Target, a DUF503 family protein from Fundicoccus ignavus: MVMQMFVIAVRIELIIDEAFSLKDKRSIVKSMLVKLQQKFKLSGAEVDRLDQVNAATIGLAIVANDLRYAQSVLQKAVNFIDISYPIEIISIEWLDGVGEYD

Starting antibody Fv, with VH and VL each numbered sequentially: VH: EVQLVESGGGVVQPGGSLRLSCAASGFTFDDHAMHWVRQAPGKGLEWVSVINADGDYTYYADSVKGRFSISRDDSKNSLYLQMNSLRTEDTALYYCAKYLFQVSFDNDSFYEALDVWGQGTTVTVSS VL: QSVLTQPPSASGTPGQRVTISCSGSSSNIGRYSVNWYQQLPGTAPKLLIYSNNNRASGVPDRFSGSKSGTSASLAISGLQSEDEADYYCAALGGIKSWVFGGGTKLTVL

The predicted pose of the binder on its target:
């Protein structure tokens, strides 16, 4: 049996209204990324809008041997962000170019 | 079956206080943000407050900010609204509502809604 | 005064098609999806339409929704007597903060 490796990622655009400084925004984003790594064992970073107080662009990625499993984990991670933090998601983009490898 | 049951309403004078409760069942309570929405007699719906799943982020409508406090106790599957410095304009039927967020891979979409509401508890503020 | 504008009433006869409009701004409907709630007399609101045009579970096909720019519309085809209710549009107006229309009382004649 040949095992497949999948790398999938998601790009998330956020609004953060309760941040009054870059320090406030970065504290929220850092907490989010730490919890996402701990809870879901995924890679995450702020990848754009780094100097905006009320906005952030978050990238999440996972390596797995089952595509449906990887999609499920990322879906749960996005849901977690939305229900746990003082943010609104304005767009979600799945990154197809980081898909499967032989 | 998802259910939300509000209680704690009553009649109070202006300046008084009340604490509303909402008992939740049929879903994993600590996975959901929860909302209060009110409806004055013969009027429309007005959003009041939200608390996130972890309980550490709260938001309020401007009309109640500084007077109302939302909280939750996940061990009791319960949502609360502490209402202080009540005004006659706060007279309404108060609903609790469950927040739903879903992501779809099929079309890069997501959606948000208040998908389940309780039957409400009545608050009357009169002198 | 409601943030979203709806006509205060609408009416139709059984079998007709009725539409209910909802008007907002760039900060709510222009940015976020629209939900519709049905409130039967003496009952709590019930989610009817979510994400502009999707029916909630158990909602008949005769209910449909649409959104264009900062406006939305609920359409009810094949009107029935049980459709007599108040209808509210809703959208986010900020972080987890909902804004509602003033409601439309639908009468089935």
């Amino acid at each position: 049996m040949v095992m497949q490796m999948f790398v999938i990622a998601v790009r998330i655009e956020l609004i953060i209204d309760e941040a009054f400084s870059l320090k406030d925004k970065r504290s929220i984003v850092k907490s989010m990324l730490v919890k996402l790594q701990q809870k879901f064992k995924l890679s995450g970073a702020e990848v754009d809008r780094l100097d905006q107080v009320n906005a952030a662009t978050i990238g999440l990625a996972i390596v797995a041997n089952d595509l449906r499993y990887a999609q499920s984990v990322l879906q749960k991670a996005v849901n977690f962000i939305d229900i746990s933090y003082p943010i609104e998601i304005i767009s979600i983009e799945w990154l197809d170019g980081v898909g499967e490898y032989d | 079956e998802v259910q939300l049951v509000e209680s704690g309403g009553g009649v109070v004078q202006p300046g008084g206080s009340l604490r509303l409760s909402c008992a939740a069942s049929g879903f994993t309570f600590d996975d959901h943000a929860m909302h209060w929405v009110r409806q004055a007699p013969g009027k429309g719906l007005e959003w009041v407050s939200v608390i996130n799943a972890d309980g550490d982020y709260t938001y309020y409508a401007d009309s109640v900010k500084g007077r109302f406090s939302i909280s939750r106790d996940d061990s009791k599957n319960s949502l609360y609204l502490q209402m202080n410095s009540l005004r006659t304009e706060d007279t309404a039927l108060y609903y609790c509502a469950k927040y739903l967020f879903q992501v779809s891979f099929d079309n890069d979409s997501f959606y948000e809604a208040l998908d389940v509401w309780g039957q409400g508890t009545t608050v009357t503020v009169s002198s | 005064q409601s943030v979203l504008t709806q006509p205060p009433s609408a009416s139709g006869t059984p079998g007709q098609r009725v539409t209910i409009s909802c008007s907002g701004s760039s900060s709510n409907i222009g940015r976020y999806s629209v939900n519709w709630y049905q409130q039967l007399p003496g009952t709590a609101p019930k989610l009817l339409i979510y994400s502009n045009n999707n029916r909630a579970s158990g909602v008949p096909d005769r209910f449909s929704g649409s959104k264009s720019g900062t406006s939305a519309s609920l359409a009810i085809s094949g009107l029935q007597s049980e459709d007599e209710a108040d209808y509210y549009c809703a959208a986010l107006g900020g972080i987890k903060s909902w804004v509602f229309g003033g409601g439309t009382k639908l009468t089935v004649l």

All structures and binding outcomes here were predicted from modeled complexes, not measured.

With VL L92R, predicted affinity stayed about where it was. VL Leu92 had only grazed target Glu88, and arginine found no steady partner despite its complementary charge. The starting design remained the template, the background for new swaps.

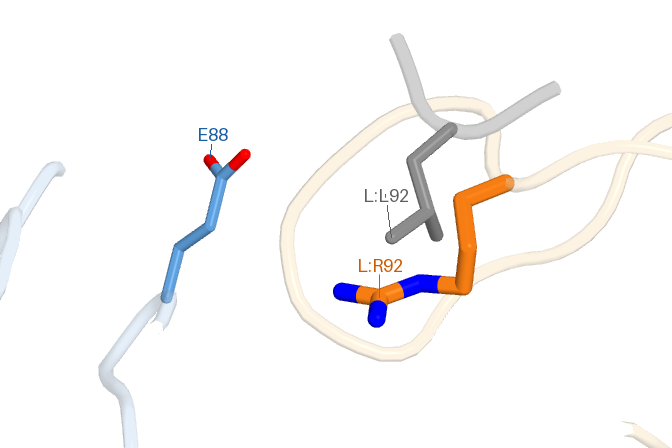
VL L92R near target Glu88, with the old side chain gray, the new one orange and the target residue blue. Dashes in these pictures mark polar contacts in a single prediction; a bond that most other predictions lack is treated as absent in the text.

The next mutant, VH Y57L + VL L92T + VL I95R, was predicted to do little to binding and was not kept. VH Leu57 held target Tyr85 but lost Pro86, and VL Thr92 made no lasting contact. VL Arg95 gave up most of isoleucine's packing while its backbone hydrogen-bonded to target Glu88. New hydrogen bonds may have offset the lost packing.

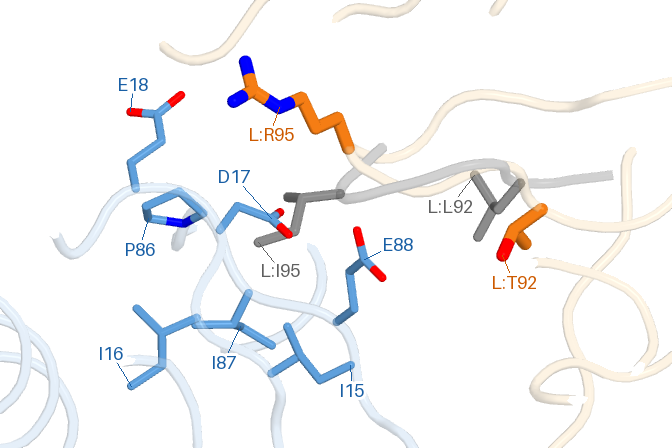
VL I95R + L92T among target Ile16, Asp17, Pro86, Ile87 and Glu88.

Per the model, VH Y59K + F101W + D108Y probably impaired recognition. VH Lys59 lost tyrosine's packing against target Glu18 and Pro86, and CDR-H2 lost hydrogen bonds to the target backbone at Ile83 and Ser84. VH Trp101 added target Ile92 to its contacts, and VH Tyr108 leaned on target Trp94. No single swap could be blamed, and all were dropped.

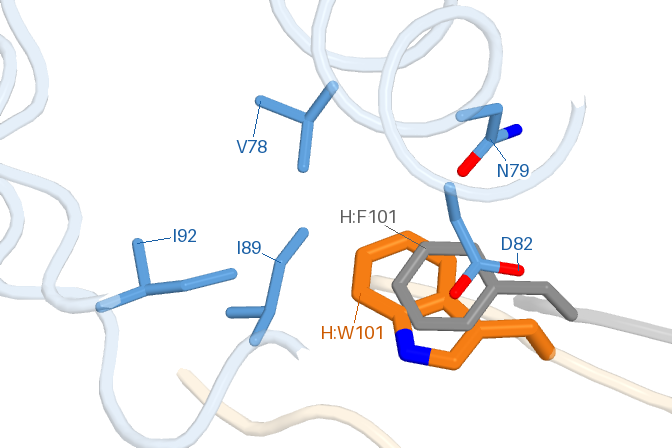
VH F101W with target Val78, Asn79, Asp82, Ile89 and Ile92.

With VH Y57I, computed affinity was essentially unchanged, so the template stood. Tyrosine had rested on target Tyr85 and Pro86, whereas isoleucine met Ser84. As with the earlier leucine, this suggested that the ring was dispensable.

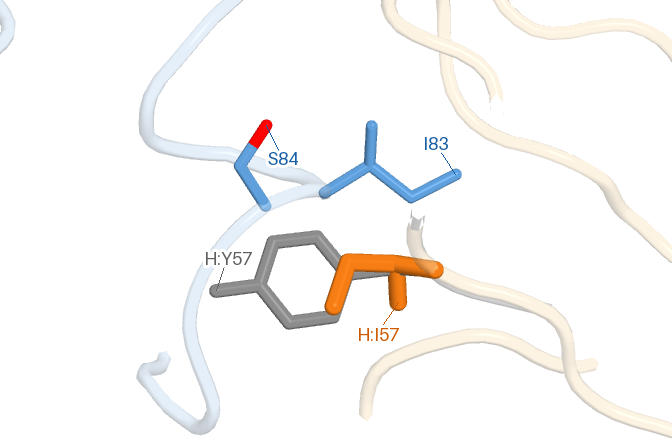
VH Y57I by target Ile83 and Ser84, with the old binder laid onto the new pose.

For VH Y99V, the predicted call was a large loss of binding, and the swap was discarded. VH Tyr99 had hydrogen-bonded to target Asp82 and packed against Asp82 and Ile83. Valine lacks both the reach and the hydroxyl, a plausible cause, but the mutant could not be placed reliably on the target.

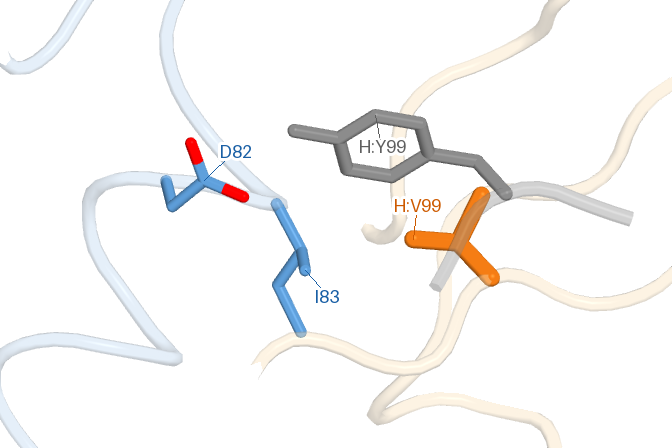
VH Y99V with target Asp82 and Ile83.

In the model, VH F105Y probably enhanced recognition, and this mutant became the template. The ring kept its packing against target Gln71, Gln75 and Trp94 and now reached Ile8, while the residue's backbone hydrogen-bonded to Gln75. A polar tip may have suited this partly polar patch better than a bare ring.

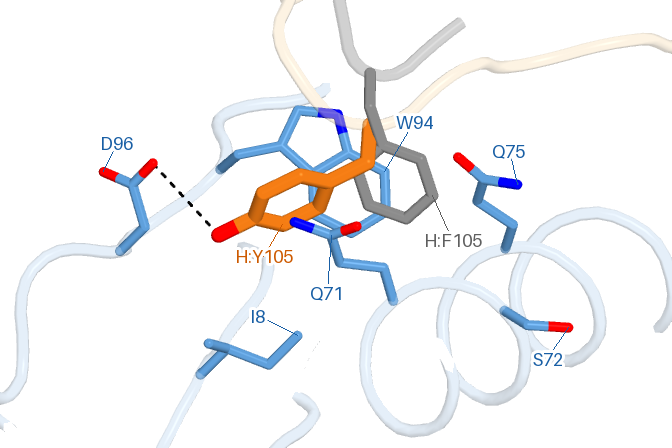
VH F105Y among target Ile8, Gln71, Gln75, Trp94 and Asp96.

With VH D108N, expected affinity held level, and the swap was set aside. Asparagine packed against target Ile92 and Glu93 and hydrogen-bonded to the Trp94 backbone just as aspartate had, so the charge seemed unimportant.

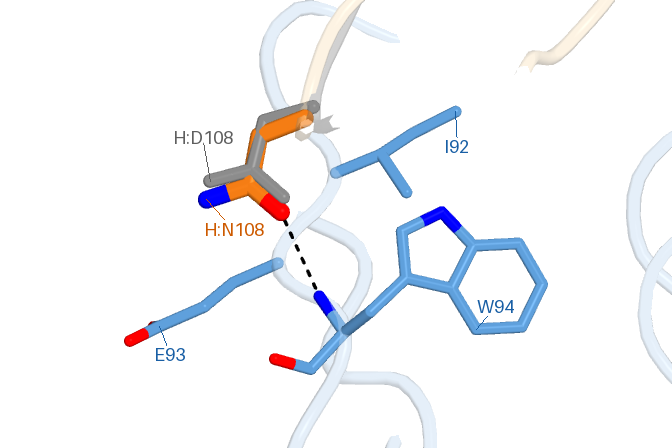
VH D108N beside target Ile92, Glu93 and Trp94.

VL L92K was predicted to enhance binding and joined the template. Leucine had by now been resting against target Glu88, and lysine replaced that contact with a salt bridge, although VL Lys96 lost its own bridge to the same glutamate. Since arginine had not helped in the starting design, placement of the charge probably mattered more than its mere presence.

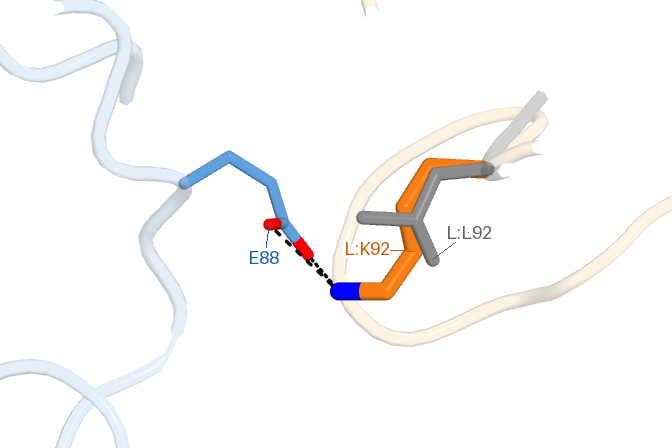
VL L92K next to target Glu88.

Per the model, VH D31E + Y99I + D108R probably weakened recognition, and none was kept. VH Glu31 only brushed target Lys39 and Ile83, and VH Ile99 lost the hydrogen bond to target Asp82. VH Arg108 traded a hydrogen bond to the target's Trp94 backbone for a salt bridge with Asp96. The valine result made the loss of VH Tyr99 the likeliest cause, though this mutant did not isolate it.

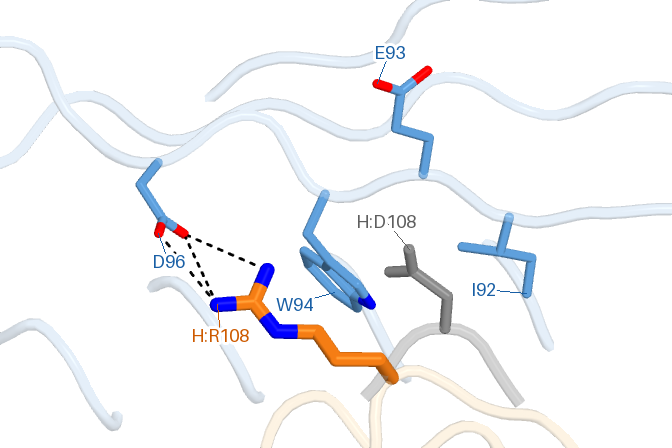
VH D108R with target Ile92, Glu93, Trp94 and Asp96.

With VH F101L, predicted affinity fell, and the template kept phenylalanine. The ring had covered target Val78, Asn79 and Asp82 on a helix and Ile89 on a strand. Leucine lost Asn79 and Ile89, apparently too small to span the site, and new hydrogen bonds to target Gln75 did not compensate.

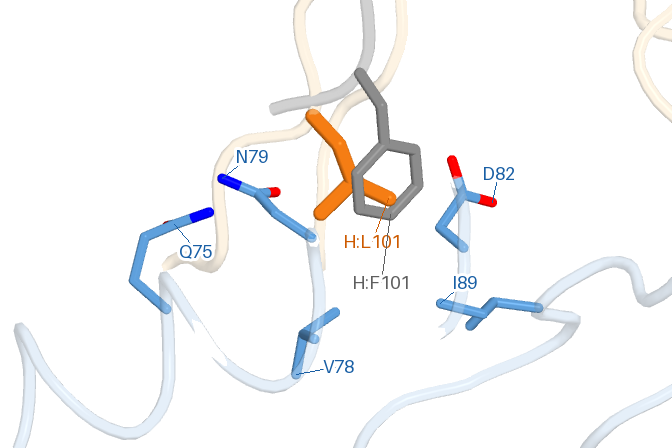
VH F101L among target Gln75, Val78, Asn79, Asp82 and Ile89.

The computed call on VH F101Y was reduced binding, so it was dropped. Tyrosine retained the helix contacts but, like leucine, lost target Ile89. Its hydroxyl may have fitted poorly against the nonpolar side of the site.

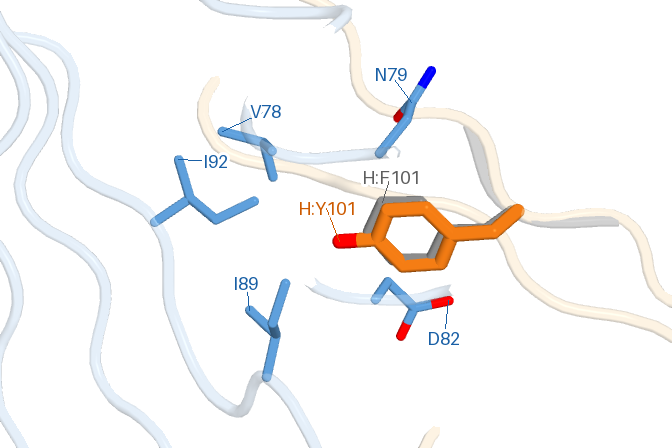
VH F101Y with target Val78, Asn79, Asp82, Ile89 and Ile92.

According to the model, VH N52L probably improved recognition, and it entered the template. Asparagine had hydrogen-bonded to the backbone of target Ser84, whereas leucine packed across Ile83, Ser84 and Tyr85. Broader packing seemed worth more than that bond, and a new salt bridge from VL Arg31 to target Glu88 may have contributed.

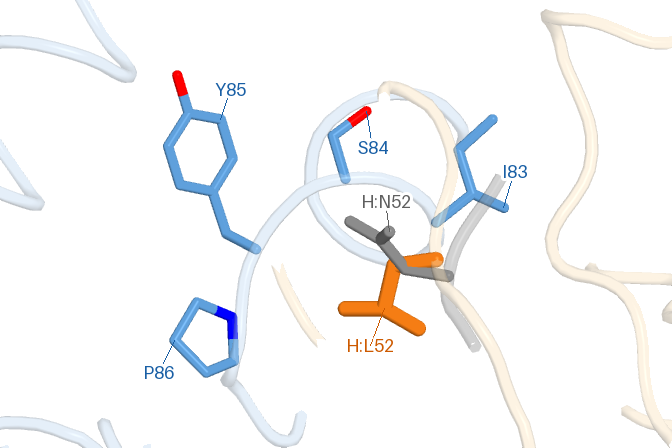
VH N52L beside target Ile83, Ser84, Tyr85 and Pro86.

With VH F101R, modeled affinity dropped, and the swap was rejected. Arginine formed a salt bridge with target Asp82 but abandoned Val78, Asn79 and Ile89, while VH Val103 came away from target Val78 and Trp94. Charge pairing appeared a poor substitute for nonpolar packing here.

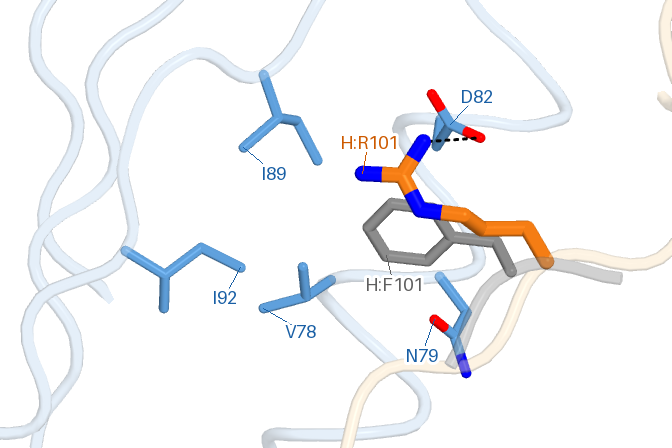
VH F101R near target Val78, Asn79, Asp82, Ile89 and Ile92.

For VH D106G + D108N + F110Y, the prediction was stronger binding, and this mutant became the template. VH Gly106 grazed target Trp94, where aspartate had made no steady contact. At VH Asn108, the hydrogen bond to the target backbone shifted from Trp94 to Ile92. VH Tyr110 gave up packing against target Ile90 and Ile92 but hydrogen-bonded to the Ile89 backbone. D108N alone had been neutral earlier, so the gain probably came from the other swaps or from the combination.

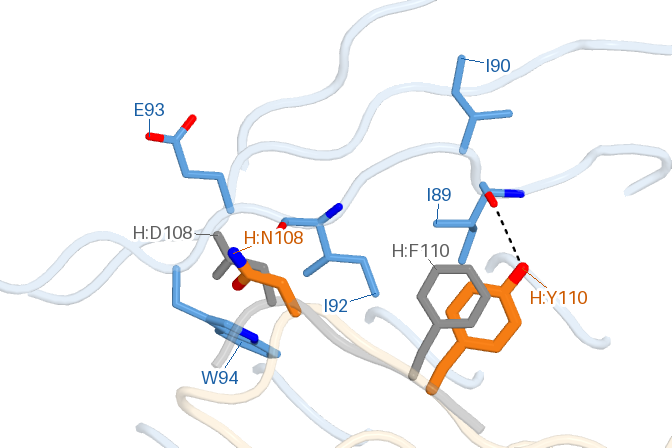
VH D108N + F110Y along target Ile89, Ile90, Ile92, Glu93 and Trp94.

Per the model, VH A33F probably impaired recognition, and it was not kept. Phenylalanine packed against target Ile83, which alanine had hardly reached. However, VH Leu52 lost target Ser84 and Tyr85, and VH Ala53 lost its backbone hydrogen bond with target Ile83. The ring probably crowded CDR-H2 out of position.

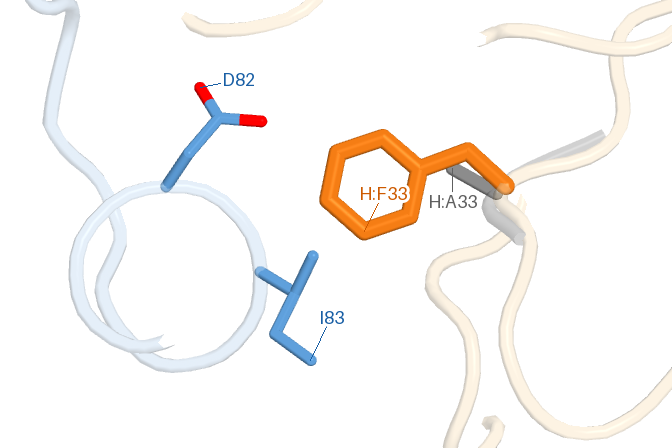
VH A33F by target Asp82 and Ile83, with the old binder laid onto the new pose.

With VH Y105Q, predicted affinity stayed about the same, and the template kept tyrosine. Glutamine still touched target Gln71 and Trp94 but lost Ile8, Gln75 and a hydrogen bond to Asp96, so those contacts did not fully explain tyrosine's earlier advantage. New hydrogen bonds from VH Gln102 and Val103 to target Asn79 may have compensated.

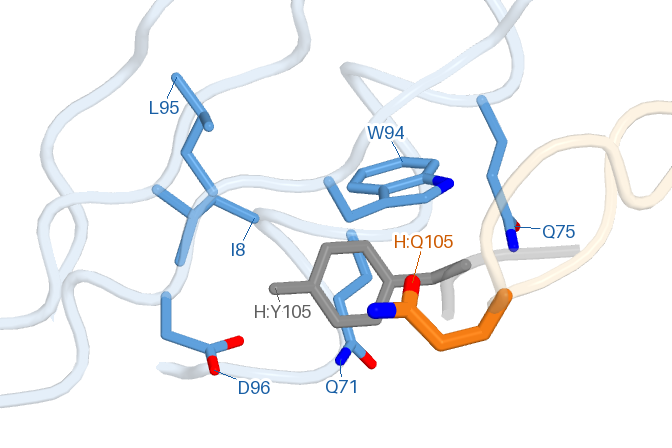
VH Y105Q among target Ile8, Gln71, Gln75, Trp94 and Asp96.

The best design carried VH N52L + F105Y + D106G + D108N + F110Y and VL L92K, and was predicted to bind far better than the start, with a confidently modeled interface: VH: EVQLVESGGGVVQPGGSLRLSCAASGFTFDDHAMHWVRQAPGKGLEWVSVILADGDYTYYADSVKGRFSISRDDSKNSLYLQMNSLRTEDTALYYCAKYLFQVSYGNNSYYEALDVWGQGTTVTVSS VL: QSVLTQPPSASGTPGQRVTISCSGSSSNIGRYSVNWYQQLPGTAPKLLIYSNNNRASGVPDRFSGSKSGTSASLAISGLQSEDEADYYCAAKGGIKSWVFGGGTKLTVL

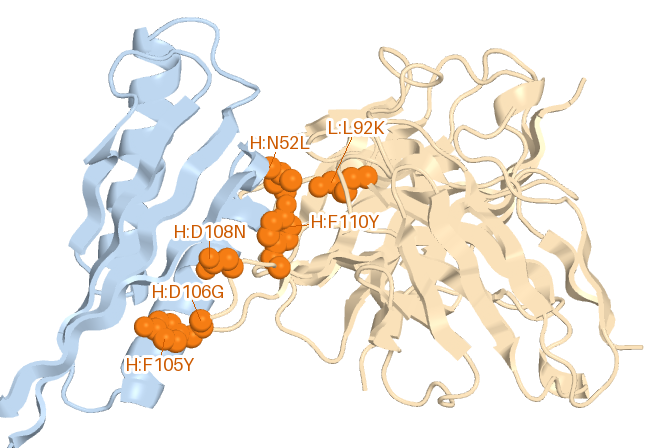
The final complex, with the target pale blue, the binder pale orange and side chains that differ from the start as orange spheres.

Overall, the predictions favored a binder anchored around target Asp82 and the nearby strand from Ile89 to Trp94. VH 99 did best as tyrosine, hydrogen-bonded to target Asp82, and VH 101 as phenylalanine, spanning helix and strand. Around these anchors they favored leucine at VH 52, a polar-tipped tyrosine or glutamine at VH 105, and lysine at VL 92 near target Glu88. VH Asn108 and Tyr110, bonded to the strand's backbone, were favored only as a set with VH Gly106. Salt bridges from VH Asp54 to target Lys35 and from VL Lys96 to target Asp82 were present in the best design, though neither position was varied.

The predictions argued against aliphatic side chains at VH 99, against a smaller, hydroxylated or positively charged one at VH 101, and against bulk at VH 33.